Design review of an antibody Fv against a Toprim domain-containing protein

The binder covers a mostly helical surface of a Toprim domain-containing protein, made up of the N-terminal helix, the end of a nearby helix and the C-terminal segment. Charged, polar and hydrophobic side chains lie close together there.

Target sequence: MDKNDRLRIIREINDFINQINSEPVQESLVLVEGKRDREALAYLGCSGNIMIYHNFKSPIDMVDKFRDNYKKLIILLDLDRSGELMTKKICSMLGNRYIDQKYRNRLSNITQGRVKNIEELKSFYNSMLID

Starting antibody Fv: VH: QVQLVQSGAEVKKPGASVKVSCKASGYTFTGYNIHWVRQAPGQGLEWMGYIDPYDGSTKYNEKFRGKATMTSDTSASTAYMELSSLRSDDTAVYYCARMQRVRLHFDYWGQGTTVTVSS VL: DIVMTQSPSTLSASVGDRVTITCKASQDVESIYAWYQQKPGKAPKLLISDLVPHISGVPSRFSGSGSGTEFTLTISSLQPDDFATYFCQQFDDGTWTFGQGTKLEIK

Structure prediction before any mutation:
């Protein structure tokens, strides 16, 4: 990967962090799959309400928690087929008007298939800093 | 509130070593890198390297590889930099500075530690 | 090794003036930049970052611009508190490099 591509990715990840950190903390919930995913986002400087999908007993329990407390669900489940299927299931349960997938789509475009889950973003980003 | 407090001034003779400390407070210590920057008298700023307290990994400016050793103690929220084989041209103010890993800039700085090397 | 050269080295200006400080990299490389203010006997303070639109607590009269190898810091209306030395900083390939500094003297 040449230097200009690495710099572009650094800028795109920073834009992602800037945008997600600008979300109102009282209104927006970020959903990741596991504990290591939350740790990777925190390592990169993401803030706000990040909840772990696997901590809920069921998709219904997650949806109920969301509806009681938030207005926007930012889905950052795994970037593989399993995460995509679960994302579709949550969309069918909650309705697309509450779901924000543009952050997920943006990460998929930035990483171009080199990252299968959110926890891998730490090493991916660090590889952009040096040759 | 974020604060980096460094150890006091040091006067050393050539050939000695010195260990400067940087105690962090007001944030999660393992969440940010700590960089070291020096400023010789009347001179500009020079980046020396960093430590990531999360895993202890380091990167050095090649000029200071073998001269500087950067470590951290997560239980004390403190970063350290040791300079070995001191020479008179190591006389400088040494700063620690915090970096949020994606931002690539130094958002909070310690007050600086003056190291004077003279015979 | 990238050398960052600031110009001017010293700048004298009056309160209310618009001032511009320029930083150039010695090599033709794209880079990510920041600007710092340092007052005598004090640590540097972050003013401007290429990657963050606003730095908390920094007056709006400070702005940064640039692309490629050249970056500028602009103070739109100089205040007495702006007497200081200013440093640019570049990031490139795992390395941080500072300019030599610009001393801003208030007339």
């Amino acid at each position: 990967m040449d230097k200009n591509d690495r710099l572009r990715i650094i800028r795109e990840i920073n834009d992602f962090i800037n945008q997600i950190n600008s979300e109102p903390v009282q209104e927006s919930l970020v959903l990741v799959e596991g504990k290591r995913d939350r740790e990777a986002l925190a390592y990169l400087g993401c803030s706000g309400n990040i909840m772990i999908y696997h901590n809920f007993k069921s998709p219904i329990d997650m949806v109920d928690k969301f509806r009681d407390n938030y207005k926007k669900l930012i889905i950052l489940l795994d970037l593989d087929r399993s995460g995509e299927l679960m994302t579709k299931k949550i969309c069918s349960m909650l309705g697309n008007r509450y779901i924000d997938q543009k952050y997920r789509n943006r990460l998929s475009n930035i990483t171009q298939g080199r990252v299968k889950n959110i926890e891998e973003l730490k090493s991916f980003y660090n590889s952009m800093l040096i040759d | 509130q974020v604060q980096l407090v460094q150890s006091g001034a040091e006067v050393k003779k050539p050939g000695a070593s010195v260990k400067v400390s940087c105690k962090a407070s007001g944030y999660t210590f393992t969440g940010y890198n700590i960089h070291w920057v020096r400023q010789a008298p009347g001179q500009g700023l020079e980046w020396m390297g960093y430590i990531d307290p999360y895993d202890g990994s380091t990167k050095y400016n090649e000029k200071f590889r073998g001269k500087a050793t950067m470590t951290s103690d997560t239980s004390a929220s403190t970063a350290y930099m040791e300079l070995s084989s001191l020479r008179s041209d190591d006389t400088a103010v040494y700063y620690c500075a915090r970096m949020q890993r994606v931002r690539l800039h130094f958002d909070y700085w310690g007050q600086g530690t003056t190291v004077t090397v003279s015979s | 090794d990238i050398v960052m050269t600031q110009s001017p080295s010293t700048l004298s200006a009056s309160v209310g003036d618009r001032v511009t400080i320029t930083c150039k990299a010695s090599q033709d490389v794209e880079s990510i930049y920041a600007w710092y203010q340092q007052k005598p006997g004090k640590a540097p303070k972050l003013l401007i970052s290429d990657l963050v639109p606003h730095i908390s607590g920094v007056p709006s009269r400070f702005s940064g611009s640039g692309s490629g190898t050249e970056f500028t810091l602009t103070i739109s209306s100089l205040q007495p508190d702006d007497f200081a030395t200013y440093f640019c900083q570049q990031f490139d390939d795992g390395t941080w490099t500072f300019g030599q500094g610009t001393k801003l003297e208030i007339k």

All structures and binding effects here are computed, not measured, and may be mistaken. Numbering is sequential along each chain, without an antibody scheme. Binder residues are marked heavy-chain or light-chain, and unmarked residues belong to the target. Each variant is made from, and compared with, the best design so far, called the template.

Light-chain D50Y is predicted to make binding much weaker. In the template, this CDR-L2 aspartate forms a salt bridge with the target's Arg11. Tyrosine removes the charge and adds bulk, either of which could explain why the variant has no reliable placement on the target.

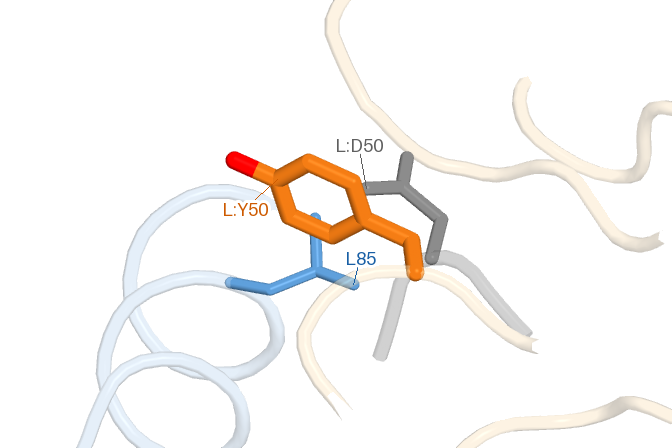
Light-chain D50Y with the old binder overlaid on the new pose, showing the old side chain in gray, the new one in orange and target Leu85 in blue. Throughout, dashed lines are the polar contacts of just the one model drawn; the description keeps to bonds found in a majority of the models.

What heavy-chain R101L+L104F produces is much weaker predicted binding. Both positions lie in CDR-H3, where the arginine hydrogen-bonds to and rests against Tyr43, and the leucine meets Leu129. No convincing complex emerges, and this pair alone cannot separate the loss of a polar group from the addition of a ring.

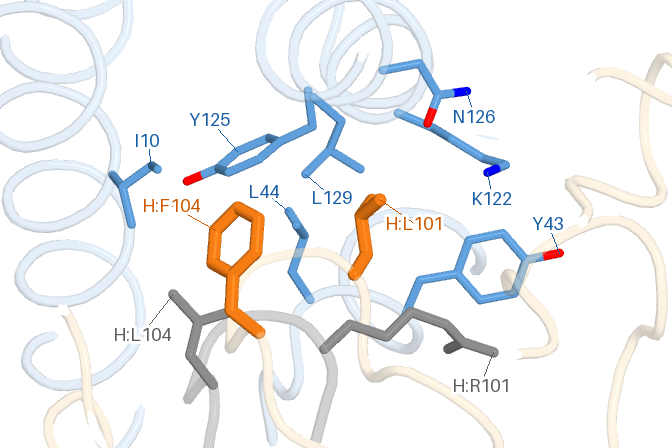
Heavy-chain R101L+L104F with target residues including Tyr43, Tyr125 and Leu129.

The light-chain I32V variant's modelled grip is about as tight as before. The shorter CDR-L1 side chain keeps Leu7 but no longer reaches Ile10. Elsewhere, heavy-chain Val102 loses its backbone hydrogen bonds, while gains include a salt bridge from heavy-chain Asp55 to Lys122. These shifts may offset each other, and the template stays.

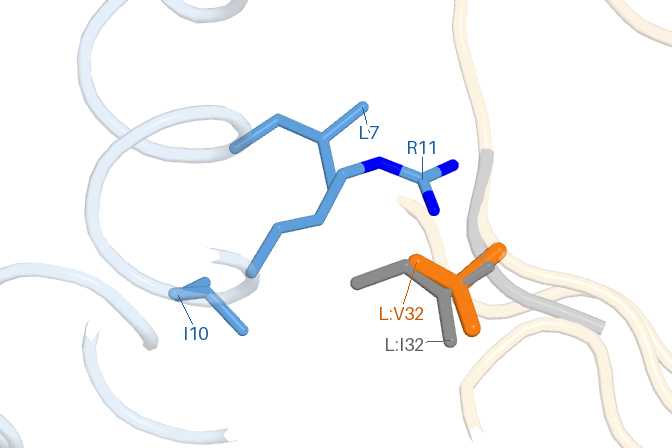
Light-chain I32V with target Leu7, Ile10 and Arg11.

Predicted affinity for heavy-chain L104F alone is severely compromised. The original leucine sits against Leu129, whereas the phenylalanine variant cannot be placed with confidence. Both side chains are hydrophobic, so size or shape is the likely problem. This replacement could by itself account for the result of the earlier pair.

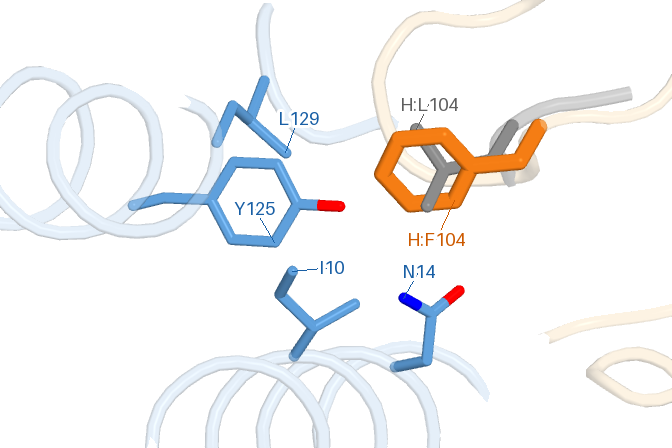
Heavy-chain L104F with target Ile10, Asn14, Tyr125 and Leu129.

Light-chain F91R is flagged in the predictions as probably far looser than the template. The CDR-L3 phenylalanine also lies against Leu129. With arginine there is no dependable bound arrangement, plausibly because a charged group is costly to bury beside a leucine.

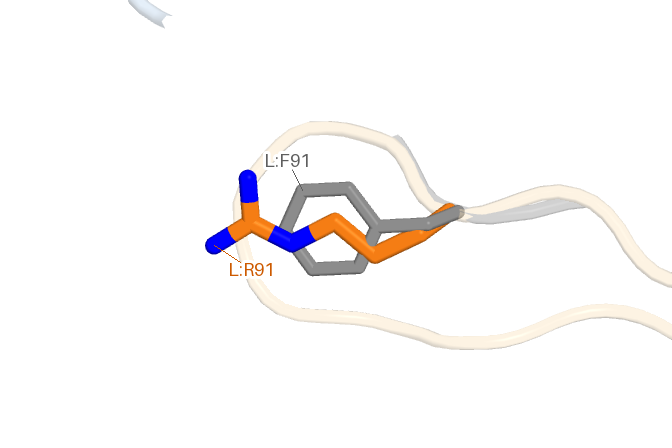
Light-chain F91R with the old binder overlaid on the new pose and no target residue near enough to draw.

There is reason to expect that heavy-chain Y54H + light-chain I32L makes binding much weaker. The CDR-H2 tyrosine only grazes Lys122, while the isoleucine fits against Leu7 and Ile10. Leucine's different branching may spoil that fit, but the complex is too uncertain to show this, and neither replacement is isolated.

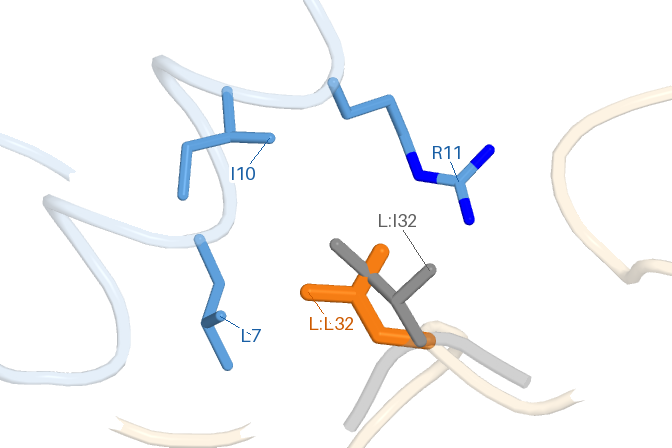
Light-chain I32L with target Leu7, Ile10 and Arg11.

Heavy-chain D52V+Q100Y makes computed binding weaker. In CDR-H2, valine gives up the aspartate's hydrogen bond to Tyr43 and finds no lasting partner. In CDR-H3, tyrosine bonds to the Tyr43 backbone, where glutamine only brushed Leu44 and Gly45. Among other shifts, light-chain Glu30 gains a salt bridge to Arg11, but light-chain Phe91 leaves Leu129 and hydrogen bonds from CDR-H3 to Asn14 and Asn18 are lost. The losses appear to outweigh the gains.

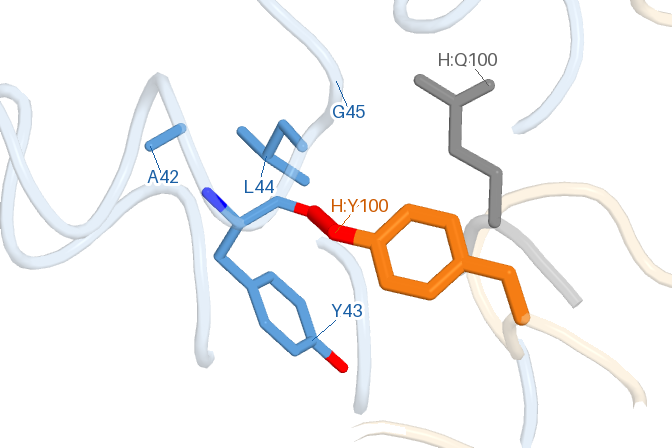
Heavy-chain Q100Y with target Ala42, Tyr43, Leu44 and Gly45.

What light-chain D93S produces in the model is essentially unaltered binding. The CDR-L3 aspartate has a salt bridge to Arg6 and a hydrogen bond to the Asp131 backbone, while serine merely skims Lys3, Leu129 and Asp131. Those polar contacts therefore seem to bring little net benefit. The template keeps its aspartate.

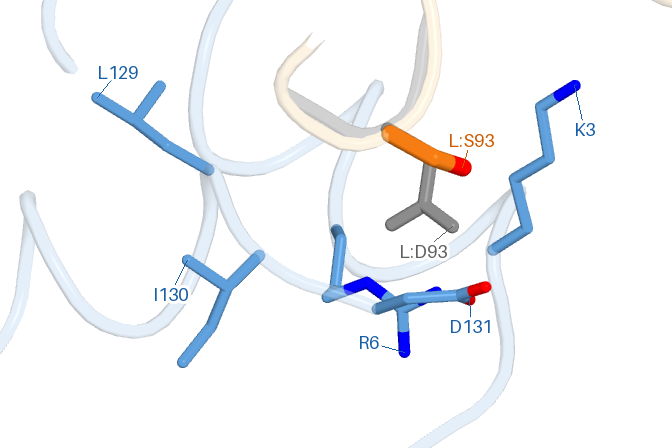
Light-chain D93S with target residues including Lys3, Arg6 and Asp131.

The heavy-chain D52I + light-chain V52P variant's predicted grip is far looser than before. Isoleucine cannot make the aspartate's hydrogen bond to Tyr43. The CDR-L2 valine hardly reaches Asn18, but proline could distort the loop that also engages Arg11 and Asn14. With no trustworthy pose, either explanation remains open.

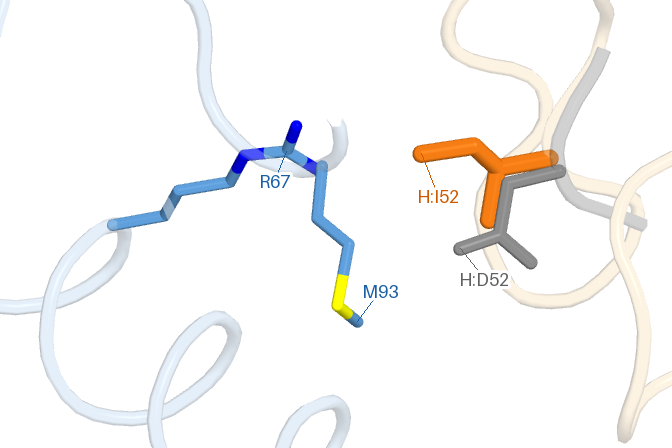
Heavy-chain D52I with the old binder overlaid on the new pose, alongside target Arg67 and Met93.

Computed affinity for light-chain I32F is severely compromised. The isoleucine's packing against Leu7 and Ile10 gives way to a poorly defined complex. Since valine is tolerated here, the site probably accepts a small branched side chain but lacks room for a ring.

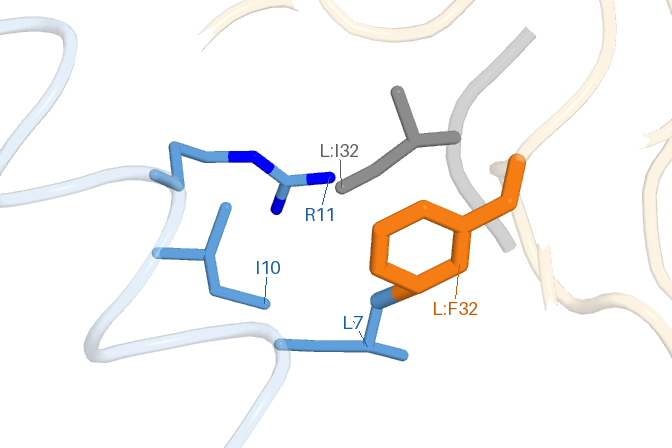
Light-chain I32F with target Leu7, Ile10 and Arg11.

Heavy-chain R101W + light-chain L51W is flagged as probably much looser than the template in the model. The arginine engages Tyr43, and the CDR-L2 leucine lies across Arg11 and Asn14 with its backbone bonded to Asn18. Tryptophan may crowd either site, though no reliable structure shows which.

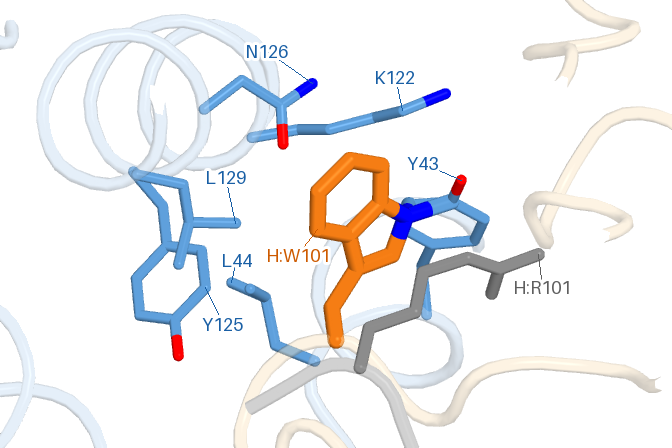
Heavy-chain R101W with target residues including Tyr43, Lys122 and Tyr125.

There is reason to expect that heavy-chain R103N + light-chain V29I makes binding stronger. The CDR-H3 asparagine keeps the arginine's hydrogen bonds to Asn14 and Asn18 but gives up Ile17. Heavy-chain Val102 takes over that contact, while losing its backbone bond to Tyr125. In CDR-L1, isoleucine rests on Lys3, which valine scarcely reached. Tyr43 gains packing from heavy-chain Tyr54 and a bond to its backbone from heavy-chain Arg101. A shorter polar side chain may let CDR-H3 settle better, but the credit belongs to the pair. Both replacements enter the template.

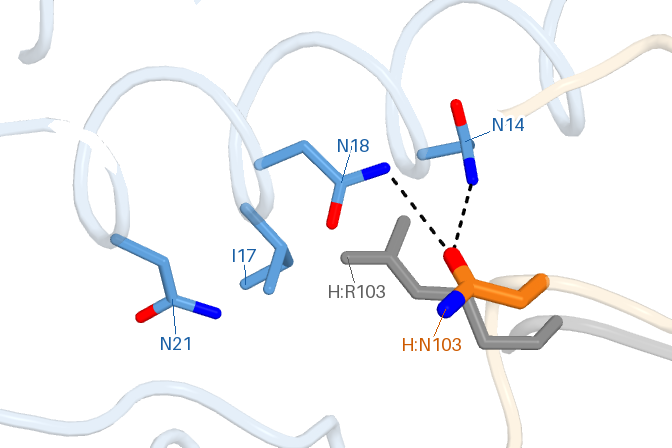
Heavy-chain R103N with target Asn14, Ile17, Asn18 and Asn21.

Heavy-chain V102Y + light-chain D93R makes predicted binding little different. Tyrosine retains the valine's contacts with Asn14 and Ile17, trading Leu44 and Tyr125 for Gly45. In the new template, the aspartate pairs with Lys3 and Arg6 but sits near the like-charged Asp131, whereas arginine simply leans on Asp131. Relief of that repulsion may balance the lost contacts. Neither replacement is kept.

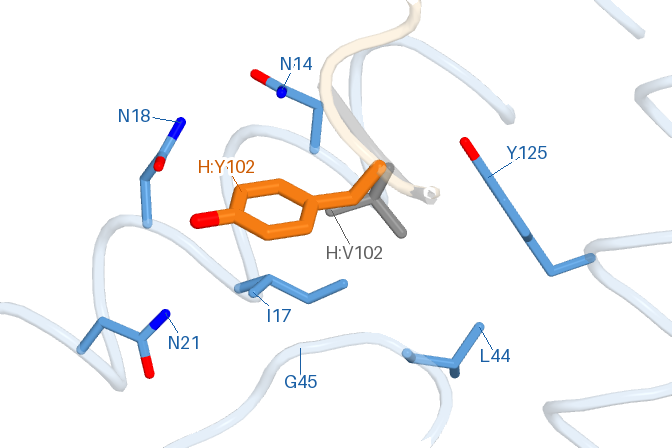
Heavy-chain V102Y with target residues including Asn14, Ile17, Leu44 and Gly45.

What light-chain I29L+I32E produces is much weaker modelled binding. These CDR-L1 isoleucines cover Lys3, Leu7 and Ile10, and the variant finds no well-defined position. A carboxylate facing the hydrophobic Leu7 and Ile10 is a plausible cause, although the leucine may contribute.

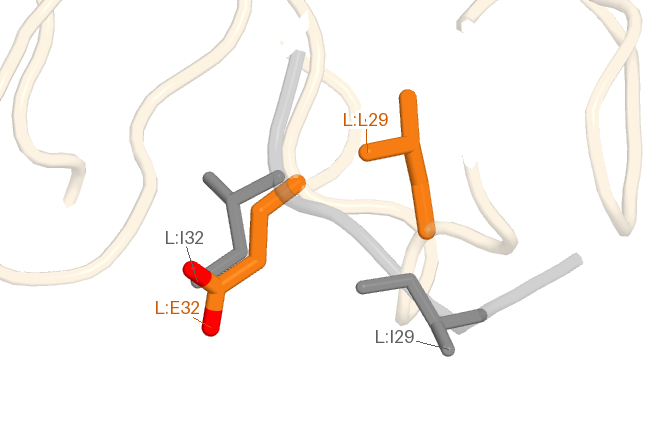
Light-chain I29L+I32E with the old binder overlaid on the new pose and no target residue within drawing range.

The heavy-chain N103T + light-chain D93Q variant's computed grip is far looser than before. Threonine may be too short to reach Asn14 and Asn18 as asparagine does, and glutamine cannot form the salt bridges to Lys3 and Arg6. The earlier tolerance of serine and arginine at the light-chain site points toward the threonine, but there is no credible pose to check.

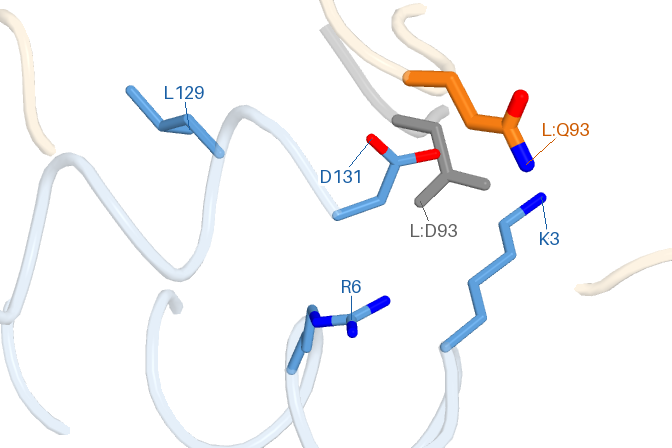
Light-chain D93Q with target Lys3, Arg6, Leu129 and Asp131.

Predicted affinity for light-chain D93I is improved. Isoleucine gives up the salt bridges and instead nestles against Lys3, Arg6, Leu7 and Ile130, leaving no like charge beside Asp131. Light-chain Ile32 loses Ile10, and light-chain Leu51 loses Arg11. Because serine brought no gain on the earlier template, the benefit probably comes from hydrophobic packing more than from charge removal alone. This replacement joins the template.

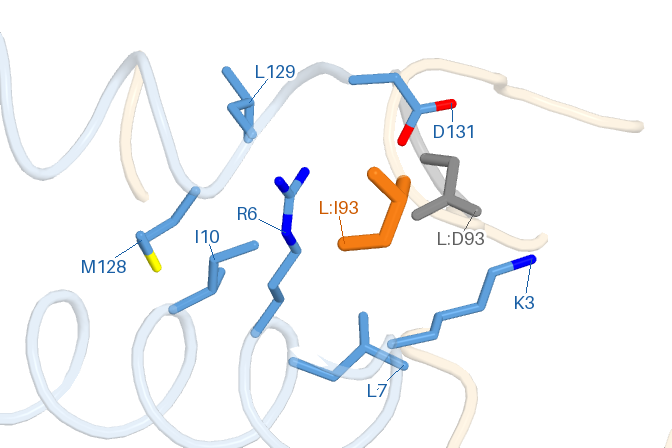
Light-chain D93I with target residues including Lys3, Arg6, Leu7 and Asp131.

Heavy-chain R101F is flagged by the prediction as probably far looser than the template. The arginine lies against Tyr43 and hydrogen-bonds to that residue's backbone, while its own backbone bonds to Tyr125. Phenylalanine yields no secure placement, suggesting that a rigid ring cannot stand in for a flexible hydrogen-bond donor.

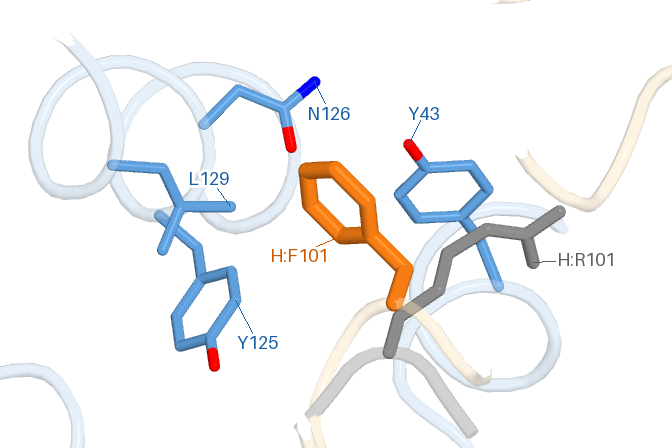
Heavy-chain R101F with target Tyr43, Tyr125, Asn126 and Leu129.

The best design overall is heavy-chain R103N + light-chain V29I+D93I. It is predicted to bind far better than the starting Fv, and its interface is modelled with confidence.

Final sequence: VH: QVQLVQSGAEVKKPGASVKVSCKASGYTFTGYNIHWVRQAPGQGLEWMGYIDPYDGSTKYNEKFRGKATMTSDTSASTAYMELSSLRSDDTAVYYCARMQRVNLHFDYWGQGTTVTVSS VL: DIVMTQSPSTLSASVGDRVTITCKASQDIESIYAWYQQKPGKAPKLLISDLVPHISGVPSRFSGSGSGTEFTLTISSLQPDDFATYFCQQFDIGTWTFGQGTKLEIK

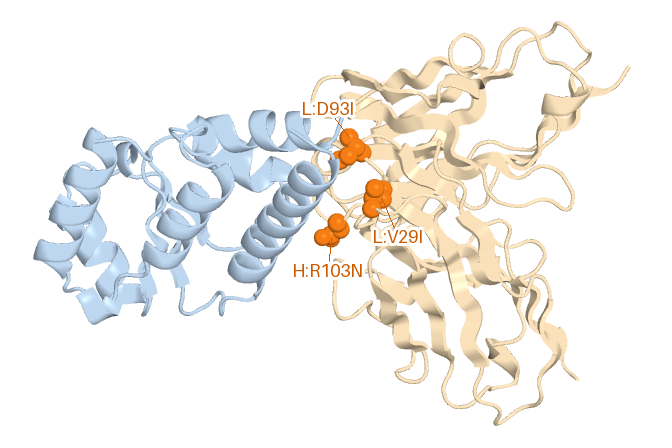
The whole final complex, with the target in pale blue, the binder in pale orange and the side chains that differ from the start as orange spheres.

The predictions favor a CDR-H3 that spans the target's helices. Heavy-chain Arg101 holds Tyr43, helped by heavy-chain Asp52 and Tyr54 from CDR-H2. Heavy-chain Val102 covers Asn14, Ile17, Leu44 and Tyr125, and a compact amide at heavy-chain 103 bonds to Asn14, though its benefit is seen only together with light-chain Ile29. Around Leu129, the preferred side chains are hydrophobic, with leucine at heavy-chain 104 and phenylalanine at light-chain 91. Along the N-terminal helix, the predictions favor isoleucine at light-chain 93 and isoleucine or valine at light-chain 32. They also favor keeping light-chain Asp50 opposite Arg11, while light-chain Asp92, never varied, pairs with Lys3.

The changes to avoid, on these predictions, are aromatic bulk at light-chain 32 and 50 or heavy-chain 104, and positive charge at light-chain 91. Hydrophobic replacements at heavy-chain 101 and 52 also fare poorly, although the latter appear only in pairs. A salt bridge is not automatically worth keeping, since at light-chain 93 the modelled target prefers a branched hydrophobic side chain.